Review of nanobody variants against the phosphocarrier protein HPr

The starting design is a 117-residue nanobody that the modelling cannot place with confidence on its target, the phosphocarrier protein HPr from Eubacteriales. All structures and binding effects described here are computed, and none has been checked by experiment.

Target sequence: MVSQKVTIKNPTGLHLRPAGILCKKAMQYRSSIRFRFRNTTANAKSVLSVLGACVKAGDEIEFFCEGSDEKEALTDIVKLVEDGLGE

Starting design: QLQLVESGGGLVQAGGSLRLSCTASGSSVLMGWFRQGPGKEREFVAVIFRSSGDTYYVDSVKGRFTISRDNAKNTLYLQMNSLKSEDTAVYYCAALVQRGDKFYEYWGKGTRVTVSS

Predicted structure:
């Protein structure tokens, strides 16, 4: 299992469109991909779960990837978030 | 374990209206509607948060669809006005329940909406 903290920089946070972009990327990997925010753990492969976490611009979250491709998944997810989730 | 039962689907003429309902067996932190058209992937339609009442819609339904809830009855509604053929889909009710630090998703079986021209 690998993990990394990242700050959400895009203006709308993990709102509908950024959440969909994150979920689509996460679905490309076999590993489980979750993130922790405050007292909540969300499944990055579920748009409903990502929206429910209520992550906004400026919030810090921690991704956890566990599986055969966990390092590649984490690298791609972090880069996607740092690139602004299409915003 | 949360159970979700949708109702209100049917055949309607373009320009018409339908109201979908979804009764939940318990409370949740958010509920929403998703839809799957013929040959398409399931797509987000609208959500409403239990505590804040905040709502979000996919752009294609803004101004035409209204999501609402009755928290006392654990019932979710989708008022669909000015229906178009593109709105033809199976509509699914979904709910997110938080237990401790984990989220659990629940989905209904769906209700079919057919919009004829």
């Amino acid at each position: 299992m690998v993990s990394q903290k990242v700050t959400i920089k895009n203006p709308t946070g993990l709102h509908l469109r950024p959440a969909g972009i994150l979920c689509k990327k996460a679905m490309q990997y076999r590993s489980s991909i979750r993130f922790r925010f405050r007292n909540t753990t969300a499944n990055a492969k579920s748009v409903l779960s990502v929206l429910g976490a209520c992550v906004k611009a400026g919030d810090e979250i921690e991704f956890f990837c566990e599986g055969s491709d966990e390092k590649e998944a984490l690298t791609d997810i972090v880069k996607l978030v740092e690139d602004g989730l299409g915003e | 374990q949360l159970q979700l039962v949708e109702s209100g689907g049917g055949l309607v003429q373009a320009g018409g209206s339908l109201r979908l309902s979804c009764t939940a067996s318990g409370s949740s932190v958010l509920m929403g509607w998703f839809r799957q058209g013929p040959g398409k992937e399931r797509e987000f339609v609208a959500v409403i948060f239990r505590s804040s009442g905040d709502t979000y819609y996919v752009d294609s339904v803004k101004g035409r669809f209204t999501i609402s809830r009755d928290n006392a009855k654990n019932t979710l509604y989708l008022q669909m006005n000015s229906l178009k053929s593109e709105d033809t889909a199976v509509y699914y009710c979904a709910a997110l329940v938080q237990r401790g630090d984990k989220f659990y998703e629940y989905w209904g079986k769906g209700t079919r909406v057919t919009v004829s021209s």

Residues are numbered sequentially along each chain, with no antibody scheme. Target residues carry the prefix HPr, and all others belong to the nanobody. Each variant is built on and compared with the parent, the best design up to that point.

Here is what G100→R/D101→G, in CDR3, does to the starting design: it raises predicted affinity greatly. The nanobody now takes a defined pose, with the G101 backbone hydrogen-bonded to that of HPr T41, a strand residue. R100 makes no consistent contact. Losing the aspartate may let the loop pair with the strand, though the two edits cannot be separated. This variant becomes the parent.

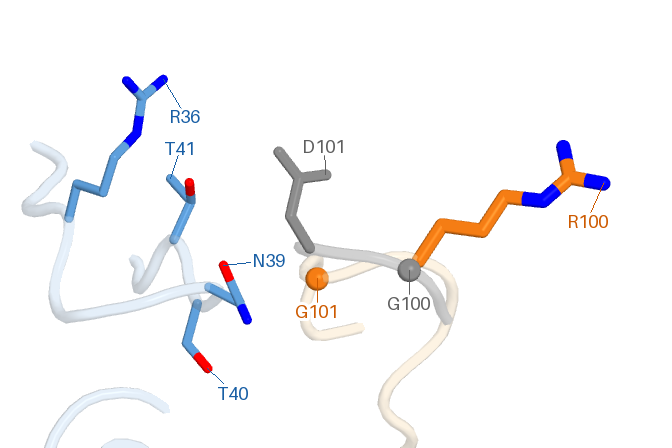
G100→R/D101→G near HPr R36, N39, T40 and T41, with old side chains in gray, new ones in orange and target residues in blue. Here and below, any dashes link polar atoms that lie close in one sampled model; the discussion ignores those that don't recur across predictions.

A95→F/G101→L/F103→S, compared with the parent, is predicted to reduce affinity sharply. In the parent's CDR3, A95 grazes HPr L48, while F103 spans HPr T40 and A42 on the strand and HPr S49, G52 and A53 on a helix. The variant has no reliable pose. Serine is probably too small to fill the ring's place, although either added bulky residue could also interfere.

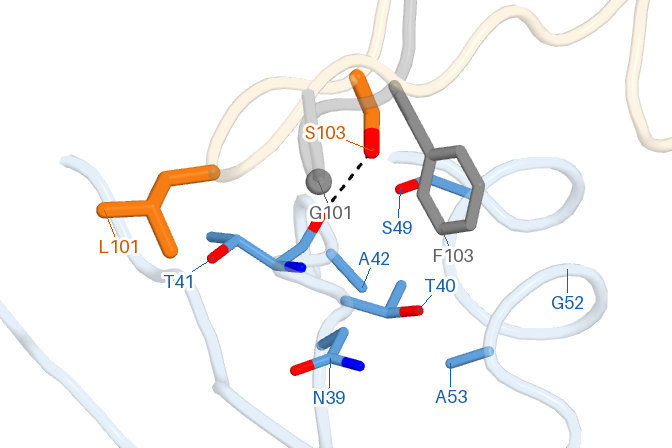
G101→L/F103→S with HPr N39, T40, T41, A42, S49, G52 and A53.

For variant A94→M, predicted affinity is far lower than the parent's. A94, at the base of CDR3, only brushes HPr L48, yet this edit alone leaves the pose uncertain. The likely reading is that there is little room here, so a longer side chain disturbs the loop or its approach to the helix.

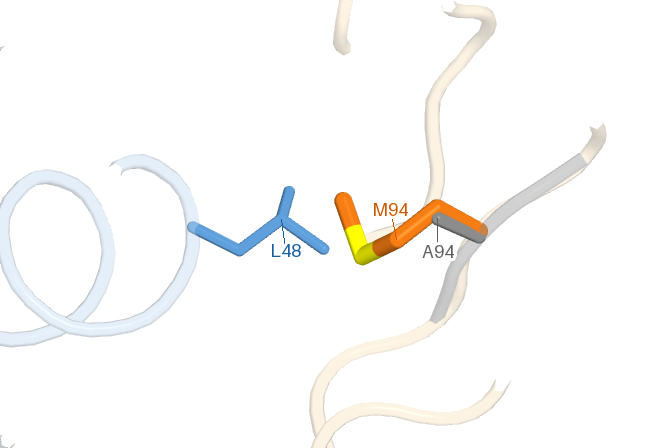
A94→M laid onto the parent's pose, beside HPr L48.

L30→I/A94→G/G101→E is flagged as probably much looser than the parent in the models. The parent rests CDR1 residue L30 against HPr L48 and pairs G101 with the strand, whereas the variant cannot be placed. Altered branching at 30, a more flexible loop base and a negative charge at 101 are all possible causes.

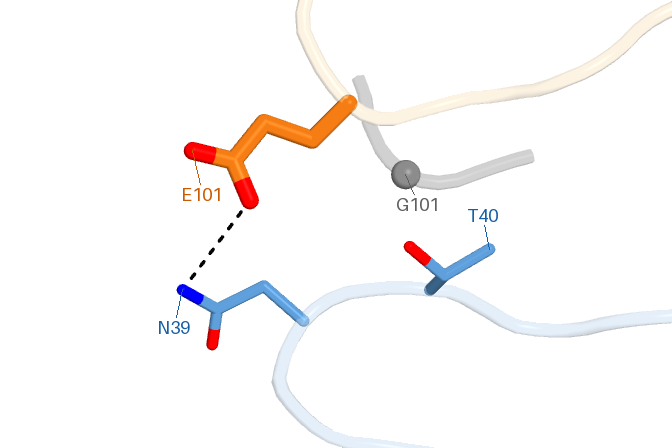
G101→E beside HPr N39 and T40.

With L96→Y, affinity is expected to decrease steeply. L96 in CDR3 lies against HPr L48 and S49, and with tyrosine no dependable pose remains. Leucine seems to match the space over this helix, where a longer, rigid ring with a polar tip may not fit.

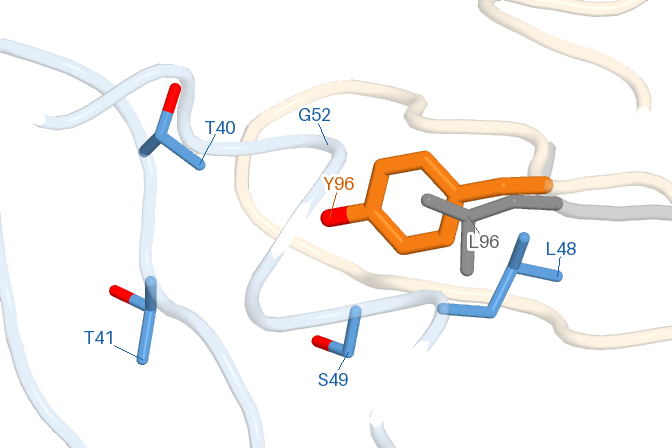
L96→Y with HPr T40, T41, L48, S49 and G52.

Variant G101→H, modelled against the target, shows essentially no change in affinity. Histidine keeps the backbone bond to HPr T41, leans on HPr N39 and hydrogen-bonds to that residue's backbone. Glycine is therefore not required here, but the added contacts bring no clear benefit, and the parent keeps G101.

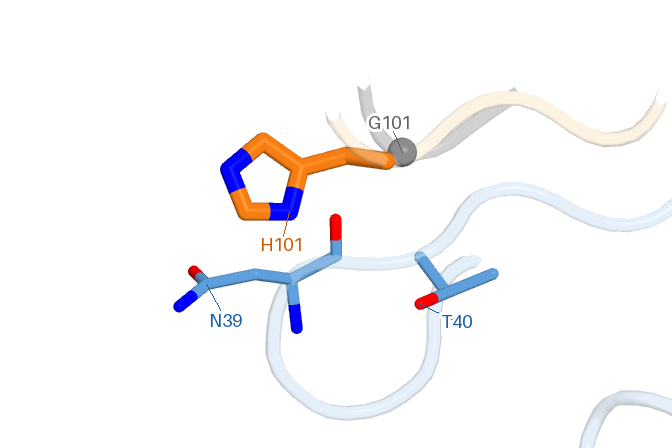
G101→H beside HPr N39 and T40.

Here is what L30→V/F103→L/E105→R does: it lowers predicted affinity greatly. In the parent, CDR3 residue E105 hydrogen-bonds to HPr S46. Arginine reverses the charge and cannot accept such a bond, while the other edits shrink two hydrophobic contacts. Any of these could explain why the variant finds no settled position.

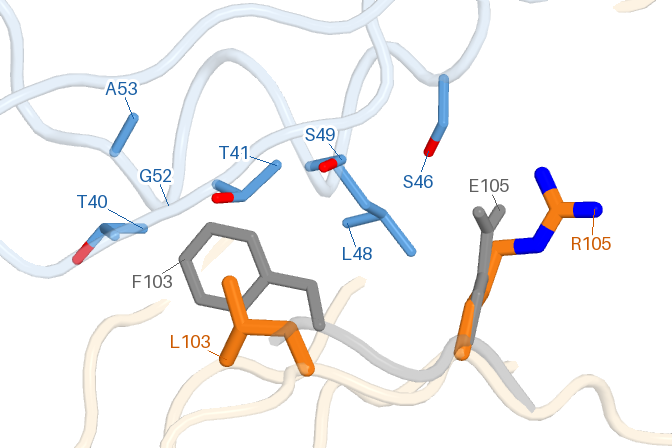
F103→L/E105→R laid onto the parent's pose, with HPr T40, T41, S46, L48, S49, G52 and A53.

L30→I/G101→D, compared with the parent, is predicted to reduce affinity severely. The pose that held L30 on HPr L48 and G101 on HPr T41 is no longer secure. Aspartate restores the starting residue and, like the earlier glutamate, suggests that an acid suits 101 poorly. Both of these acidic variants also carry I30, however, so the cause stays open.

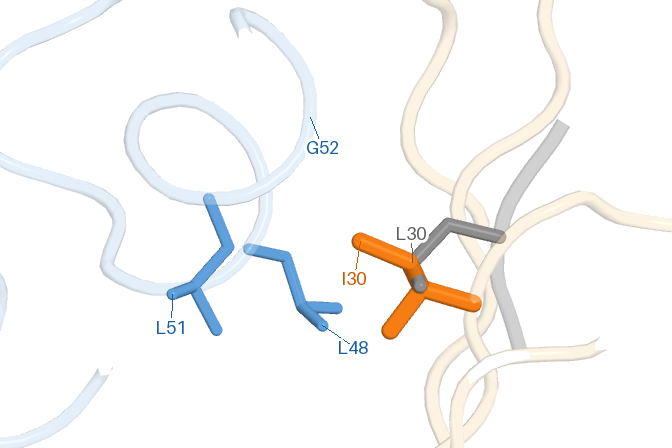
L30→I with HPr L48, L51 and G52.

For variant V29→K, predicted affinity is higher than the parent's. V29 in CDR1 has no regular partner, whereas lysine reaches the backbone of HPr G52 and forms a hydrogen bond. Carbonyls near the end of a helix are often free to accept one, which may favor a long donor here. K29 is carried forward in the new parent.

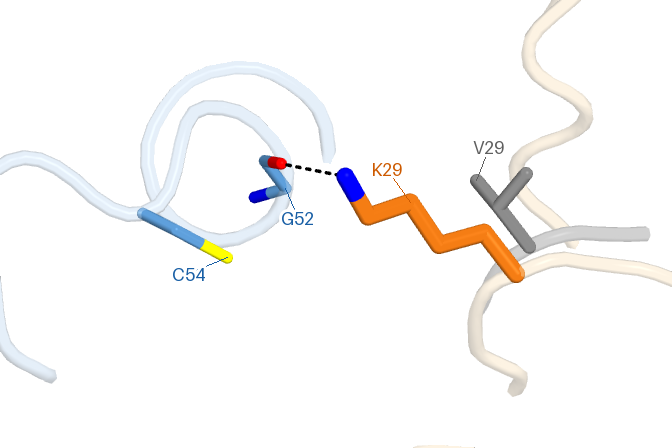
V29→K beside HPr G52 and C54.

V47→T/Y56→P/L96→F is flagged as probably far looser than the parent in the models. Framework residue V47 lightly touches HPr L48 and L51, and Y56, at the edge of CDR2, lies on HPr H15 and L16 with a hydrogen bond to the histidine. The variant has no trustworthy pose. Proline removes that ring and may distort the backbone, while phenylalanine could crowd position 96 as tyrosine seems to.

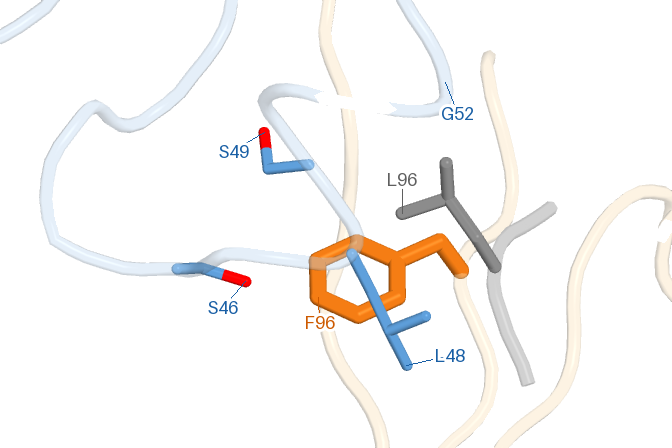
L96→F with HPr S46, L48, S49 and G52.

With F49→P/F103→L, affinity is expected to decrease greatly. A pose survives, but P49 in CDR2 gives up the phenylalanine's contact with HPr L51. L103 still meets HPr T40, A42 and S49 but falls short of HPr G52 and A53. L30 picks up HPr L51, apparently too little to replace the surface covered by two rings.

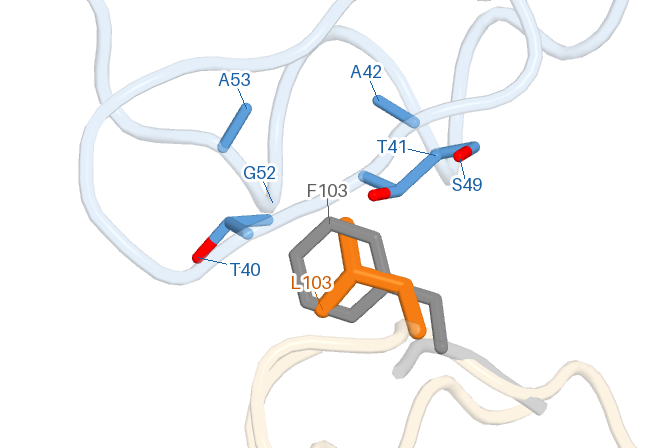
F103→L with HPr T40, T41, A42, S49, G52 and A53.

Variant L30→R/A95→L/L96→I, modelled against the target, shows a large loss in affinity. All three parent residues border HPr L48, and the variant cannot be positioned reliably. Adding a charge, more bulk and different branching around one leucine plausibly spoils a close hydrophobic fit.

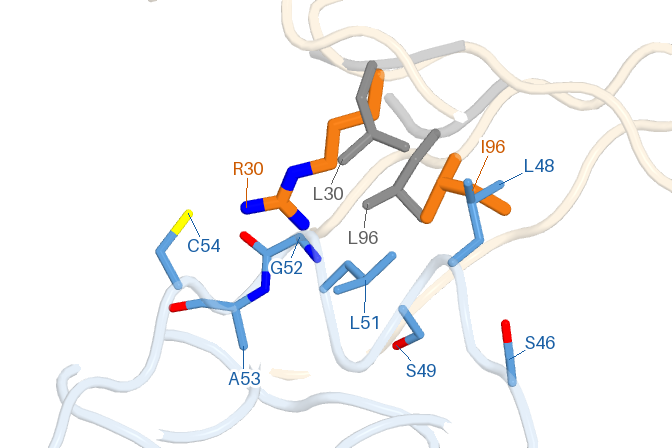
L30→R/L96→I laid onto the parent's pose, with HPr S46, L48, S49 and L51 through C54.

Here is what L30→Y/Y56→S/E105→Q does: it lowers predicted affinity sharply. No clear pose emerges. Serine is unlikely to cover HPr H15 and L16 as Y56 does, and tyrosine at 30 may crowd HPr L48. Glutamine could in principle still bond to HPr S46, though without glutamate's charge.

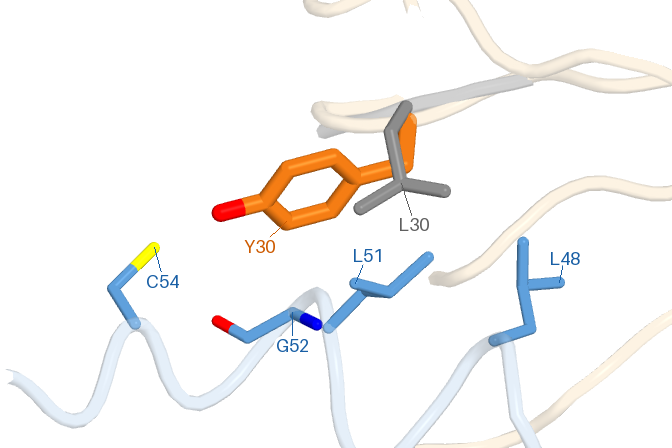
L30→Y laid onto the parent's pose, with HPr L48, L51, G52 and C54.

K29→Y/Q98→E/F103→M, compared with the parent, is predicted to reduce affinity greatly. The edits replace the lysine bonded to HPr G52, the CDR3 glutamine bonded to HPr T40 and the ring bridging strand and helix. With three contacts altered and the pose unresolved, the loss cannot be assigned to one edit.

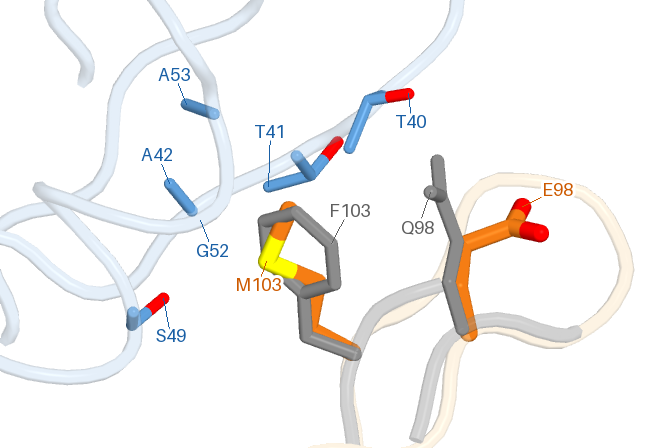
Q98→E/F103→M with HPr T40, T41, A42, S49, G52 and A53.

For variant F49→R/E105→D, predicted affinity is lower than the parent's. R49 trades packing against HPr L51 for a hydrogen bond to its backbone, and D105 keeps the bond to HPr S46. Elsewhere, L30 gains contact with HPr L51 and V47 with HPr L48, but K29 and Y56 lose their hydrogen bonds. The interface seems to shift at a net cost.

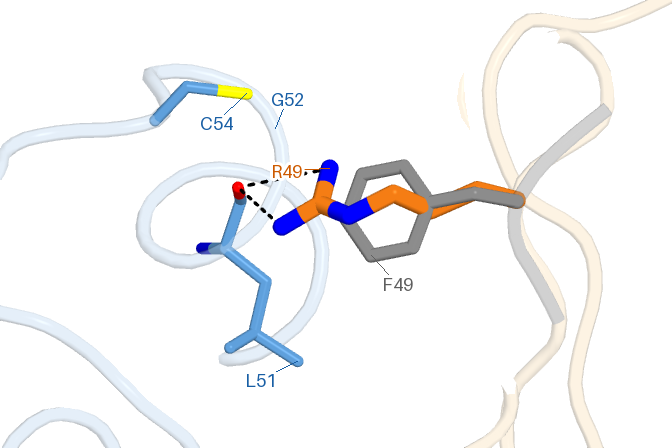
F49→R with HPr L51, G52 and C54.

L30→M/Y56→I/G101→Y is flagged as probably tighter than the parent in the models. M30 keeps HPr L48 and extends to HPr G52. I56 gives up the hydrogen bond to HPr H15 but covers HPr H15, L16 and L51, and Y101 rests on HPr N39 while keeping the backbone pairing. Around them, framework residue F44 gains HPr L51, F49 moves from HPr L51 to HPr C54, E105 adds contact with HPr L48, and K29 loses its hydrogen bond. Broader packing over a largely nonpolar patch appears to outweigh the lost bonds. All three edits pass into the new parent.

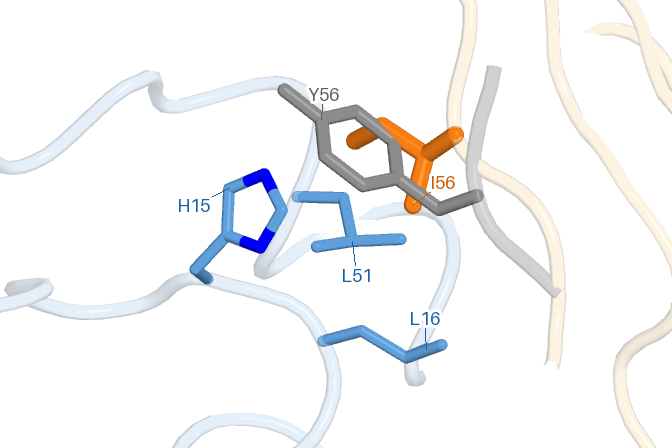
Y56→I with HPr H15, L16 and L51.

With I56→Y/Y101→G, affinity is expected to decrease steeply. The restored Y56 touches only HPr H15, leaving HPr L16 and L51, and G101 keeps the backbone bond but loses HPr N39. M30 remains and even gains HPr L51, so methionine alone does not seem to explain the parent's advantage. I56, Y101 or both contribute.

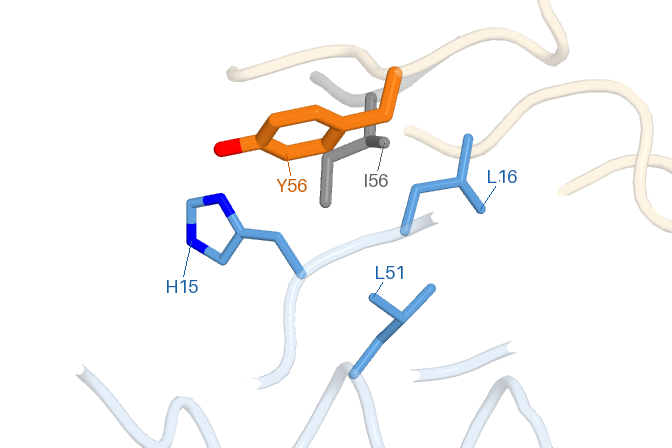
I56→Y with HPr H15, L16 and L51.

Variant L96→F/F103→Y, modelled against the target, shows a large loss in affinity. Both edits enlarge residues that meet at HPr S49, and the pose becomes uncertain, as in the other variants with a ring at 96. The added hydroxyl at 103 may also be hard to bury, but it is not tested alone.

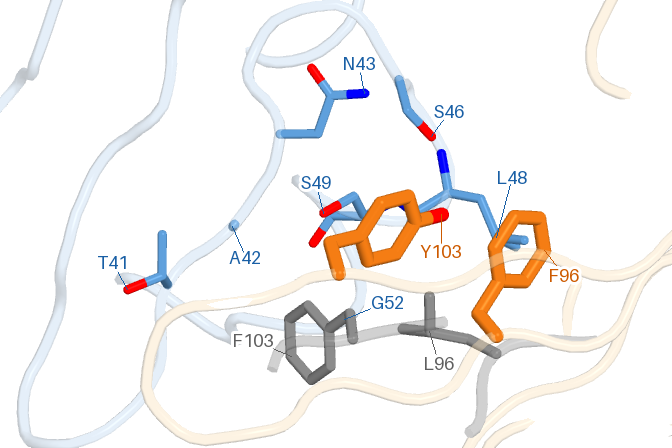
L96→F/F103→Y laid onto the parent's pose, with HPr T41, A42, N43, S46, L48, S49 and G52.

Here is what A95→L/Y101→Q/F103→Q does: it lowers predicted affinity. L95 only skims HPr L48, as alanine does. Q101 retains the contacts with HPr N39 and T41 and adds a hydrogen bond to HPr R36. Q103 stays against HPr T40 and S49, bonding to the serine's side chain and backbone, but loses HPr A42, G52 and A53. K29 swaps packing on HPr G52 for a bond to its backbone. The new polar contacts apparently do not repay the lost aromatic packing, and the parent stands.

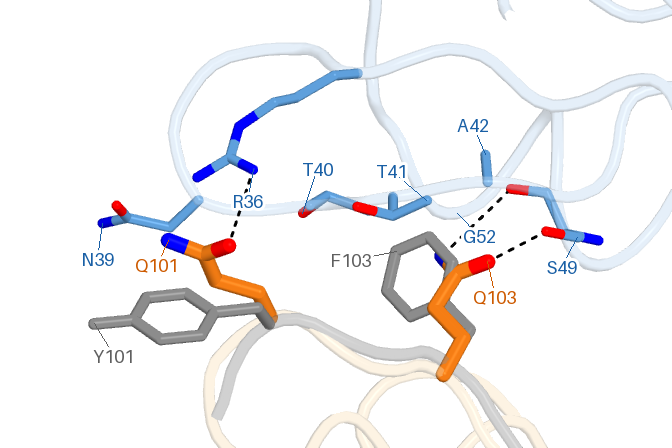
Y101→Q/F103→Q with HPr R36, N39, T40, T41, A42, S49 and G52.

The best design of the series is the start with V29→K/L30→M/Y56→I/G100→R/D101→Y. It ranks far above the starting design in predicted binding, and its interface is modelled with confidence.

Final design: QLQLVESGGGLVQAGGSLRLSCTASGSSKMMGWFRQGPGKEREFVAVIFRSSGDTIYVDSVKGRFTISRDNAKNTLYLQMNSLKSEDTAVYYCAALVQRRYKFYEYWGKGTRVTVSS

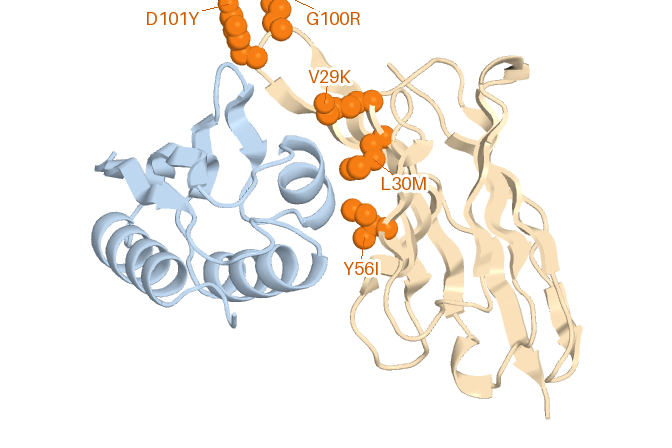
The whole final complex, with HPr in pale blue, the nanobody in pale orange and side chains that differ from the start as orange spheres.

The predictions favor a binder that surrounds HPr L48 and L51 with closely fitted hydrophobic side chains. M30, F34 and L96 cover HPr L48, F44 and I56 cover HPr L16 and L51, and F49 lies against HPr C54. Phenylalanine is preferred at 103, where its flat ring spans the small residues of strand and helix. Every variant replacing it ranks lower, though always with other edits present.

Around that core, the models favor backbone pairing between position 101 and HPr T41, which glycine, histidine, glutamine and tyrosine all support, with tyrosine in the best design. They also favor lysine over valine at 29, near HPr G52, and retain hydrogen bonds from Q98 to HPr T40 and from E105 to HPr S46.

The clearest things to avoid are methionine at 94 and tyrosine at 96, each predicted to be very costly alone, which argues for keeping alanine and leucine there. On evidence from combined edits only, the predictions also disfavor phenylalanine at 96, acids at 101, proline at 49 or 56, and trading the rings at 49 or 103 for hydrogen bonds.